Biochemist: What surface does the binder cover on this target, a bacterial aminoglycoside phosphotransferase domain-containing protein? The binder is a 70-residue minibinder.

Target sequence: MEETLVQNARAYAAQHRLQLAERLGFGIHGIILVAADNTKAGRTAVKVHRSSEPYFRERASYERLCEARVTELLGFHVPQLIRVDDRLRVIEMTIVTRPFVLDFAGAWLDAPPHFPEEIWAEWEAEKQGQFEHRWPKVQAVLGALEELDIHMVDVSPSNIAFLD

Starting binder sequence: SELEEFYEELKEELLEIFRAYRGEEGIEEFIDFLYDIYEEAEGSGEDDIEKQKEDLRRDLYRLLMYMLFR

Folding the sequences together gives this model.
């Protein structure tokens, strides 16, 4: 499985003359690698997805953000979409520094997933515990995403990150 | 049984959400956990079938939230 993800990243990189570098992340939906364009000074992030549904959700999320010309949400930097490859399930995007909001493979579009109110309350209490005094700001960022019908449920300090 | 029929219908709902989020990654483990919770509910000794269903639904959705969004 991880070997297939790396193979897809390499195929993408070969197609676009990119040189893959260090891994930025690994998780439930896939892997993220740094890529360098030999013809440009910049570096990008190449995210390879394990399965189609999270891939299409994240692609659609970034497309929606791009159409709205969102480069940041309430001061949180948003990666900008560069290129996608549906066959390889690859999304290439800009690399952002803290504070940022990213990782939309777990986001739901147009409607949140159906959970009982009691379970949403438990979710909120858990997230408040994770973010502590920062939770109101996180709620505001989530609200801004919801205005674009992007419902980010899988939130953590790693994907809504503050400047220290 | 009535509880079993309720569980099978609810399971399909939960699997739809699970697949939409993760595809097939970890689905066998999730199904095993669902069954464990159902089995415990069936053996609980609760006499009120509507309360049994309500508790089961809550417990299964709690598992789903935990496995997907922790």
């Amino acid at each position: 499985m991880e070997e297939t993800l790396v193979q897809n990243a390499r195929a993408y990189a070969a197609q676009h003359r990119l040189q893959l570098a260090e891994r930025l992340g690994f998780g439930i939906h896939g892997i993220i690698l740094v890529a360098a364009d030999n013809t440009k000074a910049g570096r990008t992030a190449v995210k390879v997805h394990r399965s189609s549904e999270p891939y299409f959700r994240e692609r659609a999320s970034y497309e929606r953000l791009c159409e709205a010309r969102v480069t940041e949400l309430l001061g949180f930097h948003v990666p900008q979409l560069i290129r996608v490859d549906d066959r390889l399930r690859v999304i290439e995007m800009t690399i952002v520094t803290r504070p940022f909001v990213l990782d939309f493979a777990g986001a739901w579009l147009d409607a949140p997933p159906h959970f009982p109110e009691e379970i949403w309350a438990e979710w909120e209490a858990e997230k408040q515990g994770q973010f502590e005094h920062r939770w109101p700001k996180v709620q505001a960022v989530l609200g801004a995403l919801e205005e674009l019908d992007i419902h980010m449920v899988d939130v953590s300090p790693s994907n809504i990150a503050f400047l220290d | 049984s009535e509880l079993e029929e309720f569980y099978e219908e609810l399971k399909e709902e939960l699997l739809e959400i699970f697949r939409a989020y993760r595809g097939e990654e970890g689905i066998e483990e999730f199904i095993d956990f669902l069954y464990d919770i159902y089995e415990e509910a069936e053996g609980s000794g609760e006499d009120d079938i509507e309360k049994q269903k309500e508790d089961l639904r809550r417990d299964l959705y709690r598992l789903l939230m935990y496995m997907l969004f922790r």

Structural biologist: It lies across loops and helices. Binder helix 3 covers a greasy patch formed by the target's Phe115, Pro116, Ile119, Trp120 and Trp123, bordered by acidic Glu118 and Glu122. Binder helix 1 reaches the target's His29, Arg57 and Trp108. All structures and binding outcomes here are computer predictions, not measurements.

Biochemist: What would you expect from R22K with F69K?

Structural biologist: Expect much weaker binding, with no reliable placement of the binder. In the starting design, binder Arg22 rests against target Ile28, and binder Phe69 against target Pro113, Phe115, Val153 and Asp154. A charged lysine may replace that ring poorly, but either change could be responsible.

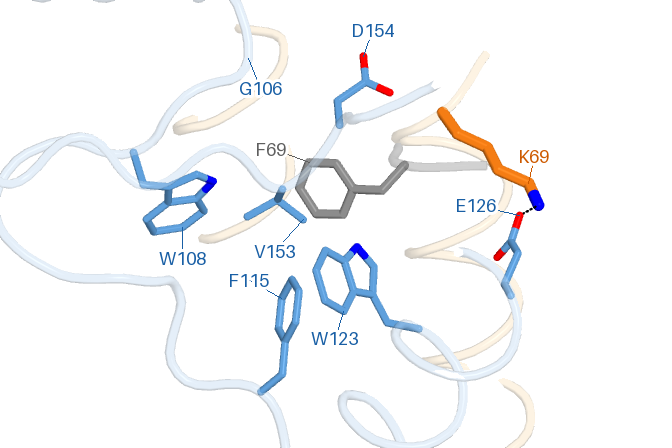
F69K near target Phe115, Val153 and Asp154, with the old side chain gray, the new one orange and target residues blue. The close-ups each come from a single predicted structure, whose polar contacts are dashed; the text follows the consensus of the predictions, so the two can differ.

Biochemist: Does Y61R with F69Y bind more tightly or more loosely than the running best?

Structural biologist: Far more loosely, by prediction, and the model cannot settle on a complex. Binder Tyr61 normally lies on target Phe115 and Pro116, a nonpolar surface that probably suits a ring better than arginine. The hydroxyl added at binder position 69 may also contribute.

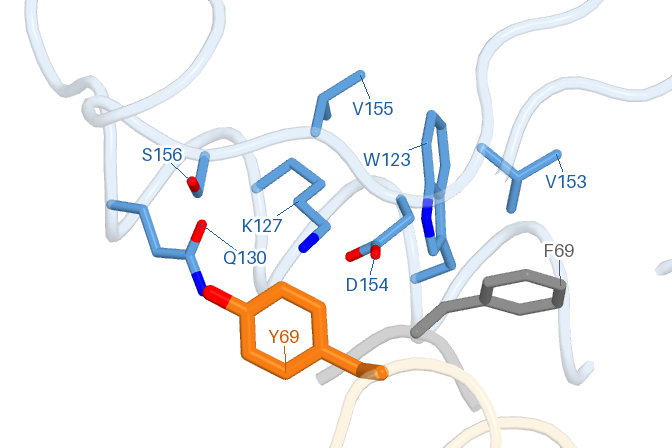
F69Y near target Lys127, Val153 and Asp154, with the variant laid onto the earlier design's pose.

Biochemist: Evaluate E25R: better binder, worse or equivalent?

Structural biologist: Equivalent, as modelled. Binder Glu25, in the loop after helix 1, touches target Met1; the arginine lies against target Arg50 instead. Any extra packing may be offset by repulsion between like charges.

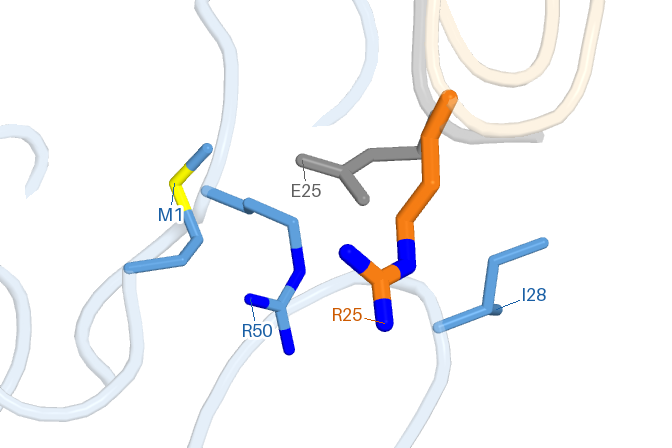
E25R with target Met1, Ile28 and Arg50.

Biochemist: Does M65P weaken or strengthen binding?

Structural biologist: It sharply weakens predicted binding, leaving no dependable pose. Binder Met65 reaches from helix 3 to target Phe115, Ile119, Trp120 and Trp123. Proline probably lacks the reach to fill that patch and, having no backbone NH, may also distort the helix.

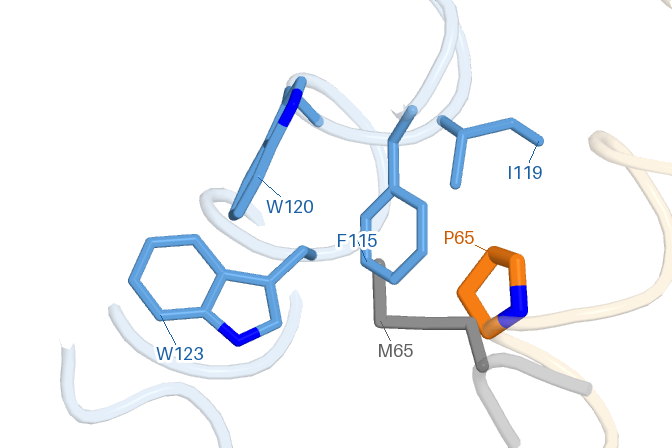
M65P with target Phe115, Ile119, Trp120 and Trp123.

Biochemist: What should I expect from Y21H with F69Q?

Structural biologist: Stronger binding, probably, and this becomes the running best. On helix 1, binder Tyr21 hydrogen-bonds to target His29 and Asp154. Histidine instead bonds to the backbone of target Gly106 and Ala107 and adds a bond to Arg57, while staying against Trp108. Binder Gln69 gives up the ring's packing on target Pro113 and Phe115, but stays on Val153 and Asp154 and hydrogen-bonds to Lys127. Both seem suited to partly polar sites, though their shares cannot be separated.

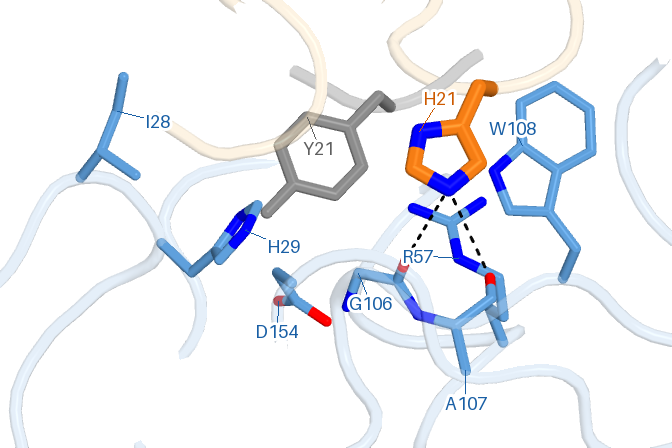
Y21H with target His29, Arg57, Gly106, Ala107, Trp108 and Asp154.

Biochemist: Is binding tighter or looser with I17V and R62Y?

Structural biologist: Much looser in the prediction. Valine at binder position 17 still touches target Trp108, as isoleucine does. Binder Tyr62 lies on target Ile119 and Glu122 but cannot keep arginine's salt bridge to Glu122, and binder Met65 slips off target Trp120. The lost charge pair is a plausible cause, though the valine may share the blame.

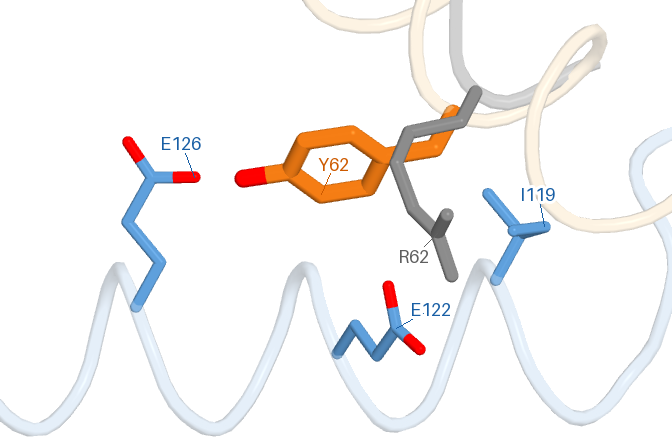
R62Y with target Ile119, Glu122 and Glu126.

Biochemist: How does L64Y rate: better, worse or equivalent?

Structural biologist: A better predicted binder, so it is carried forward. Leucine and tyrosine at this helix 3 position both contact target Phe115, and a ring may fit that aromatic neighbour better. Farther off, binder Glu25 now lies against target Ile28 and hydrogen-bonds to His29, so the gain need not be purely local.

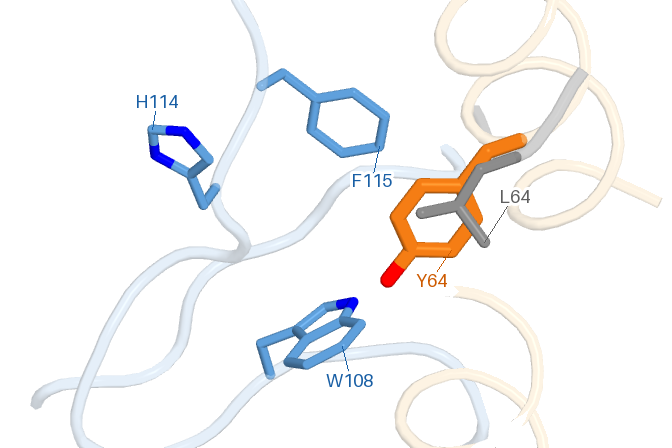
L64Y with target Trp108, His114 and Phe115.

Biochemist: Does G23A strengthen or weaken the interaction?

Structural biologist: Neither; computed binding holds steady, and the running best stays. Binder Gly23, in the loop, only grazes target Glu53, and alanine only grazes Ser51 and Glu53. The added methyl seems to have little to grip.

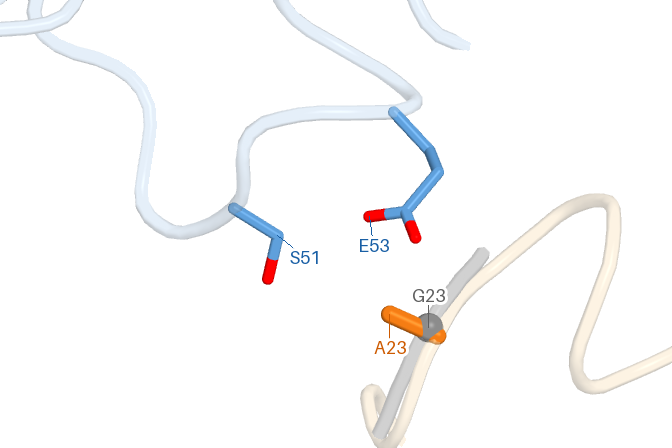
G23A with target Ser51 and Glu53.

Biochemist: What would you expect if L68Y is applied?

Structural biologist: Far weaker binding, most likely. Binder Leu68, late in helix 3, nestles against target Trp108, Phe115 and Val153. Tyrosine finds no lasting contact, the binder shifts, and its Glu25 leaves target Ile28 and His29. I infer that the site is too tight for this large, hydroxyl-tipped ring.

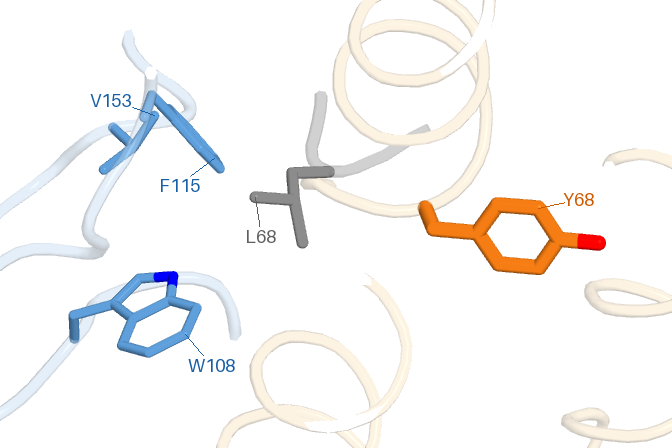
L68Y with target Trp108, Phe115 and Val153.

Biochemist: Does I17K with R22K hold the target more tightly or more loosely?

Structural biologist: Much more loosely, the model says, and in a different orientation. Binder Ile17 sits on target Trp108, whereas Lys17 ends up against target Glu122. Binder Arg22 only brushes the target, and Lys22 has no consistent partner. A charge may be unwelcome beside the tryptophan, but R22K has also appeared in another pair that fares badly, so the cause stays open.

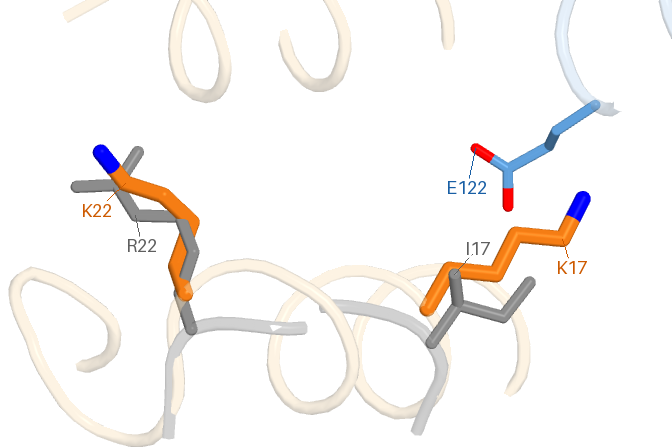
I17K and R22K, with target Glu122 drawn and the old binder laid onto the new pose.

Biochemist: Evaluate Q69R against the running best.

Structural biologist: A far worse binder by prediction, with no trustworthy pose. Binder Gln69 hydrogen-bonds to target Lys127 and rests on Val153 and Asp154. Arginine would bring a longer, positive side chain near that lysine, so repulsion or crowding may outweigh any attraction to the aspartate. The earlier design containing F69K is consistent with that.

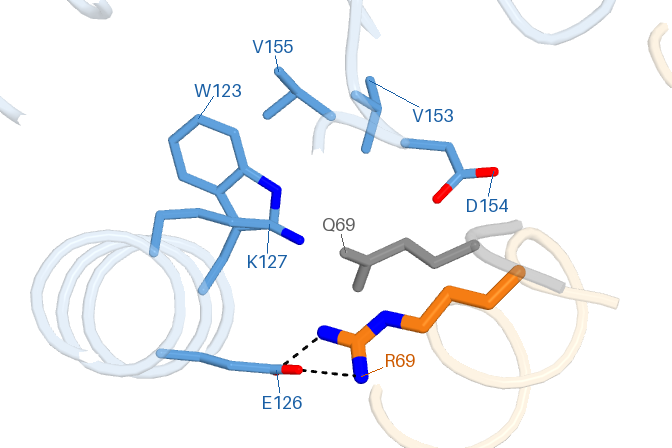
Q69R with target Trp123, Lys127, Val153 and Asp154.

Biochemist: Do A20G and R58L together weaken or strengthen binding?

Structural biologist: They strengthen it in the model, and both join the running best. At binder position 20, alanine and glycine alike merely skim target Glu53 and Arg57. On helix 3, binder Arg58 touches only target Glu118, whereas leucine also covers Pro116 and Ile119. That wider nonpolar contact may explain the gain, which comes despite binder Glu54 now approaching target Glu118, but the glycine could contribute too.

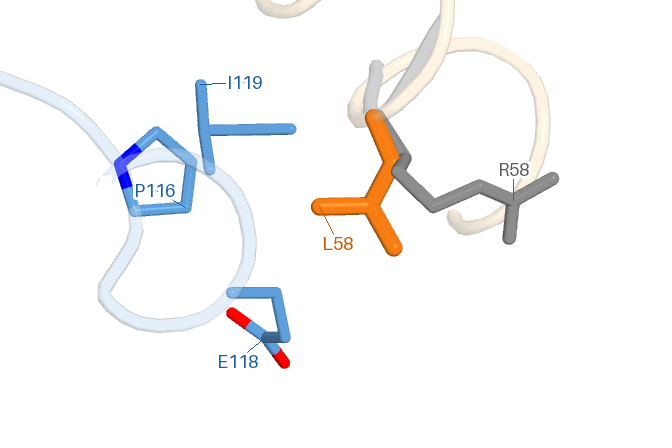
R58L with target Pro116, Glu118 and Ile119.

Biochemist: What do you expect of H21V with R62W?

Structural biologist: Expect a large loss of binding, with no credible complex. Valine cannot make the side-chain hydrogen bonds that binder His21 offers around target Arg57 and Gly106. Tryptophan cannot replace binder Arg62's salt bridge to target Glu122. Either loss might be enough.

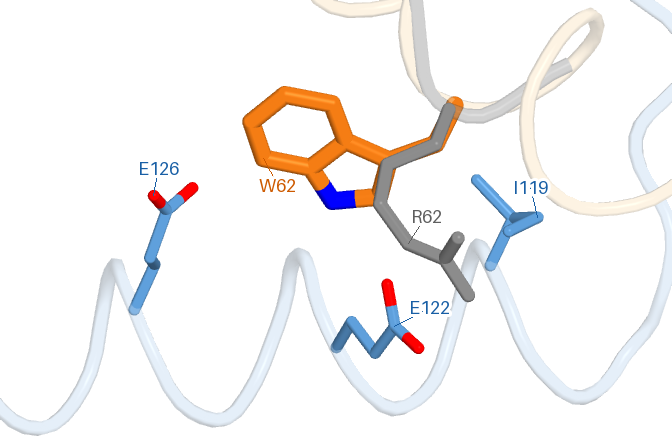
R62W near target Ile119, Glu122 and Glu126, with the variant laid onto the earlier design's pose.

Biochemist: Is the design with E25D and Q69Y a tighter or looser binder?

Structural biologist: Far looser, as computed. Binder Glu25 by now hydrogen-bonds to target His29 and Ser51; the shorter aspartate trades those for a salt bridge to Arg50. Binder Tyr69 loses glutamine's bond to target Lys127 and bonds to Trp108 and the Gly106 backbone, while binder Leu68 comes away from target Phe115 and Val153. The new bonds apparently do not repay these losses, whichever change matters more.

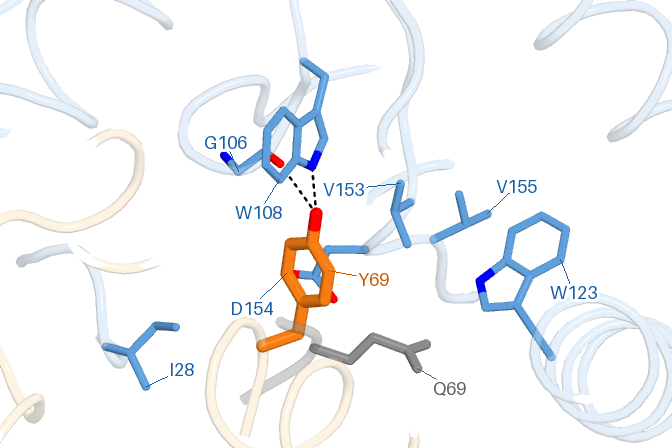
Q69Y with target Gly106, Trp108, Val153 and Asp154.

Biochemist: And H21L with E25Q: better, worse or equivalent?

Structural biologist: A worse predicted binder. Binder Leu21 still lies on target Arg57 and Trp108 but makes none of histidine's hydrogen bonds. Binder Gln25 touches target Ile28 and Arg50 without bonding to His29 or Ser51. Packing alone seems a poor substitute, though I cannot divide the cost between them.

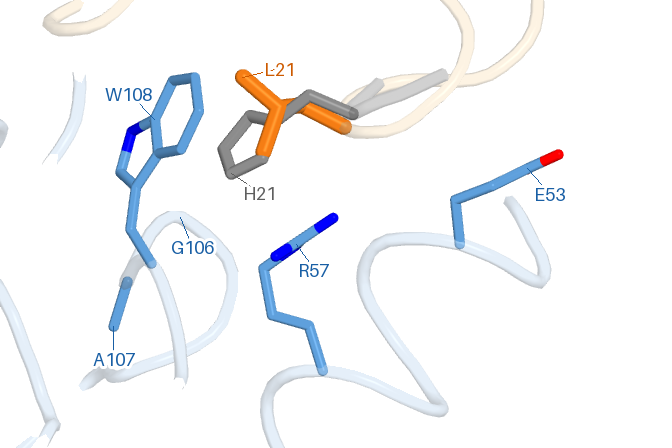
H21L with target Arg57, Gly106, Ala107 and Trp108.

Biochemist: Does R70S strengthen binding or weaken it?

Structural biologist: Neither; the prediction stays about level, and the change is not kept. This is the binder's C-terminal residue, and both arginine and serine scarcely reach target Ile28, so there is probably little to gain or lose.

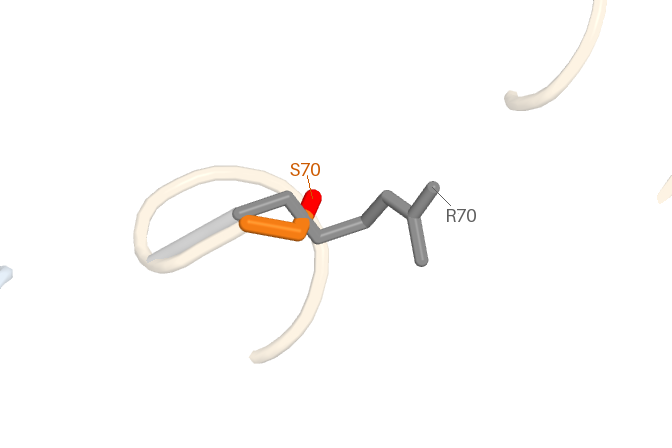
R70S, with no target residue close enough to be drawn.

Biochemist: What would you expect from Q69V?

Structural biologist: Weaker binding, likely. Valine keeps binder Gln69's packing on target Val153 and Asp154 but cannot hydrogen-bond to Lys127, and neighbouring binder Leu68 loses touch with target Val153. As the only change, it suggests that glutamine's polar tip or longer reach matters here.

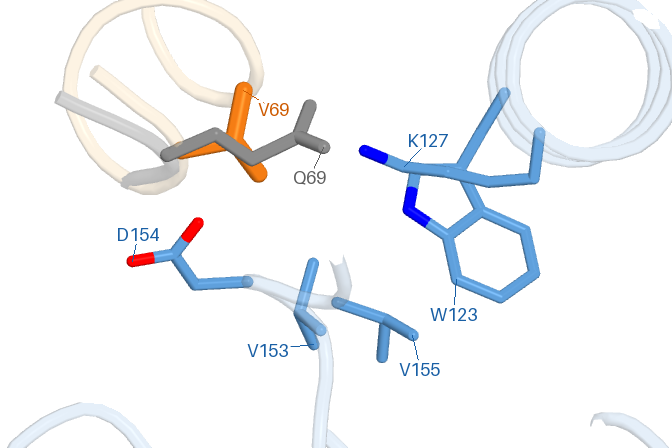
Q69V with target Lys127, Val153 and Asp154.

Biochemist: Does L68I bind more tightly or more loosely than the running best?

Structural biologist: Neither; it is predicted to bind about as well, so leucine stays. Isoleucine meets the same target residues, Trp108, Phe115 and Val153. Set beside L68Y, this suggests the site accepts different branching provided the side chain stays compact and nonpolar.

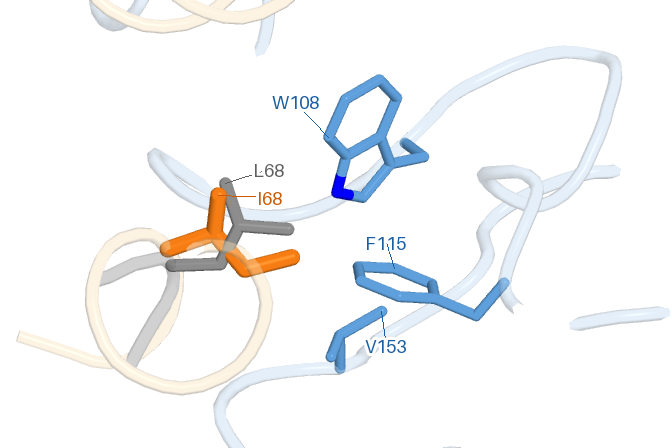
L68I with target Trp108, Phe115 and Val153.

Biochemist: Evaluate I17L with Y64F.

Structural biologist: Equivalent in the model, and neither change is kept. Binder Leu17 loses isoleucine's contact with target Trp108, while binder Phe64 stays on target Phe115 and also reaches Trp108. Binder Arg22 and Glu25 both leave target His29. Tyrosine's hydroxyl looks dispensable, although gains and losses could be cancelling.

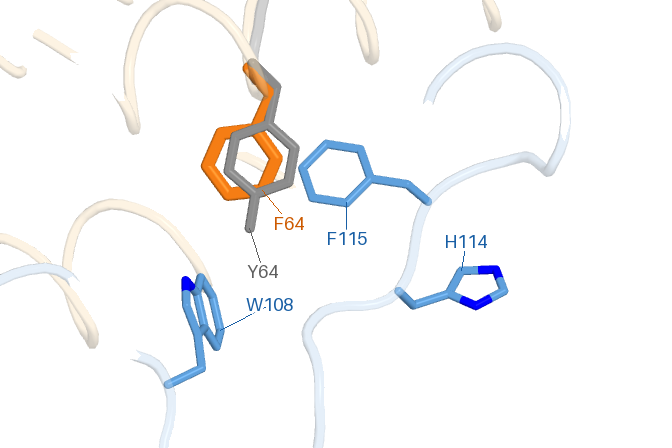
Y64F with target Trp108, His114 and Phe115.

Biochemist: Which design is best overall?

Structural biologist: The one carrying A20G, Y21H, R58L, L64Y and F69Q. Its predicted binding is far better than the starting binder's, and its interface is modelled with confidence.

Final binder sequence: SELEEFYEELKEELLEIFRGHRGEEGIEEFIDFLYDIYEEAEGSGEDDIEKQKEDLRLDLYRLYMYMLQR

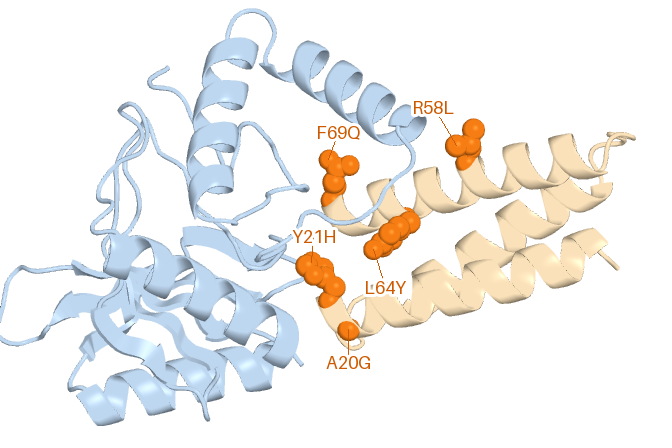
The whole final complex, with the target pale blue, the binder pale orange and the side chains that differ from the start as orange spheres.

Biochemist: So what does this target want from a binder?

Structural biologist: The predictions favor a nonpolar face on helix 3, covering target Phe115 and its neighbours. On the binder, that means methionine at 65, an aromatic ring at 64, and leucine or isoleucine at 68. Tyr61 and Leu58 extend that face, though each is changed only as part of a pair.

Around it, they favor well-placed polar groups, most clearly binder Gln69 facing target Lys127. With less certainty, they favor binder His21 bonding to target Arg57 and Gly106, and binder Arg62 paired with target Glu122. Binder Glu25 bonds to target His29 and Ser51, but its value is unsettled, since arginine serves equally in the starting design and losing the His29 bond need not cost anything overall. Binder positions 23 and 70 seem tolerant.

The changes to avoid, by these predictions, are proline at binder position 65, tyrosine at 68, and arginine or, less severely, valine at 69. Paired changes also argue for caution with lysine at 17, 22 or 69, tyrosine at 69, arginine at 61, aliphatic side chains at 21 and aromatic ones at 62.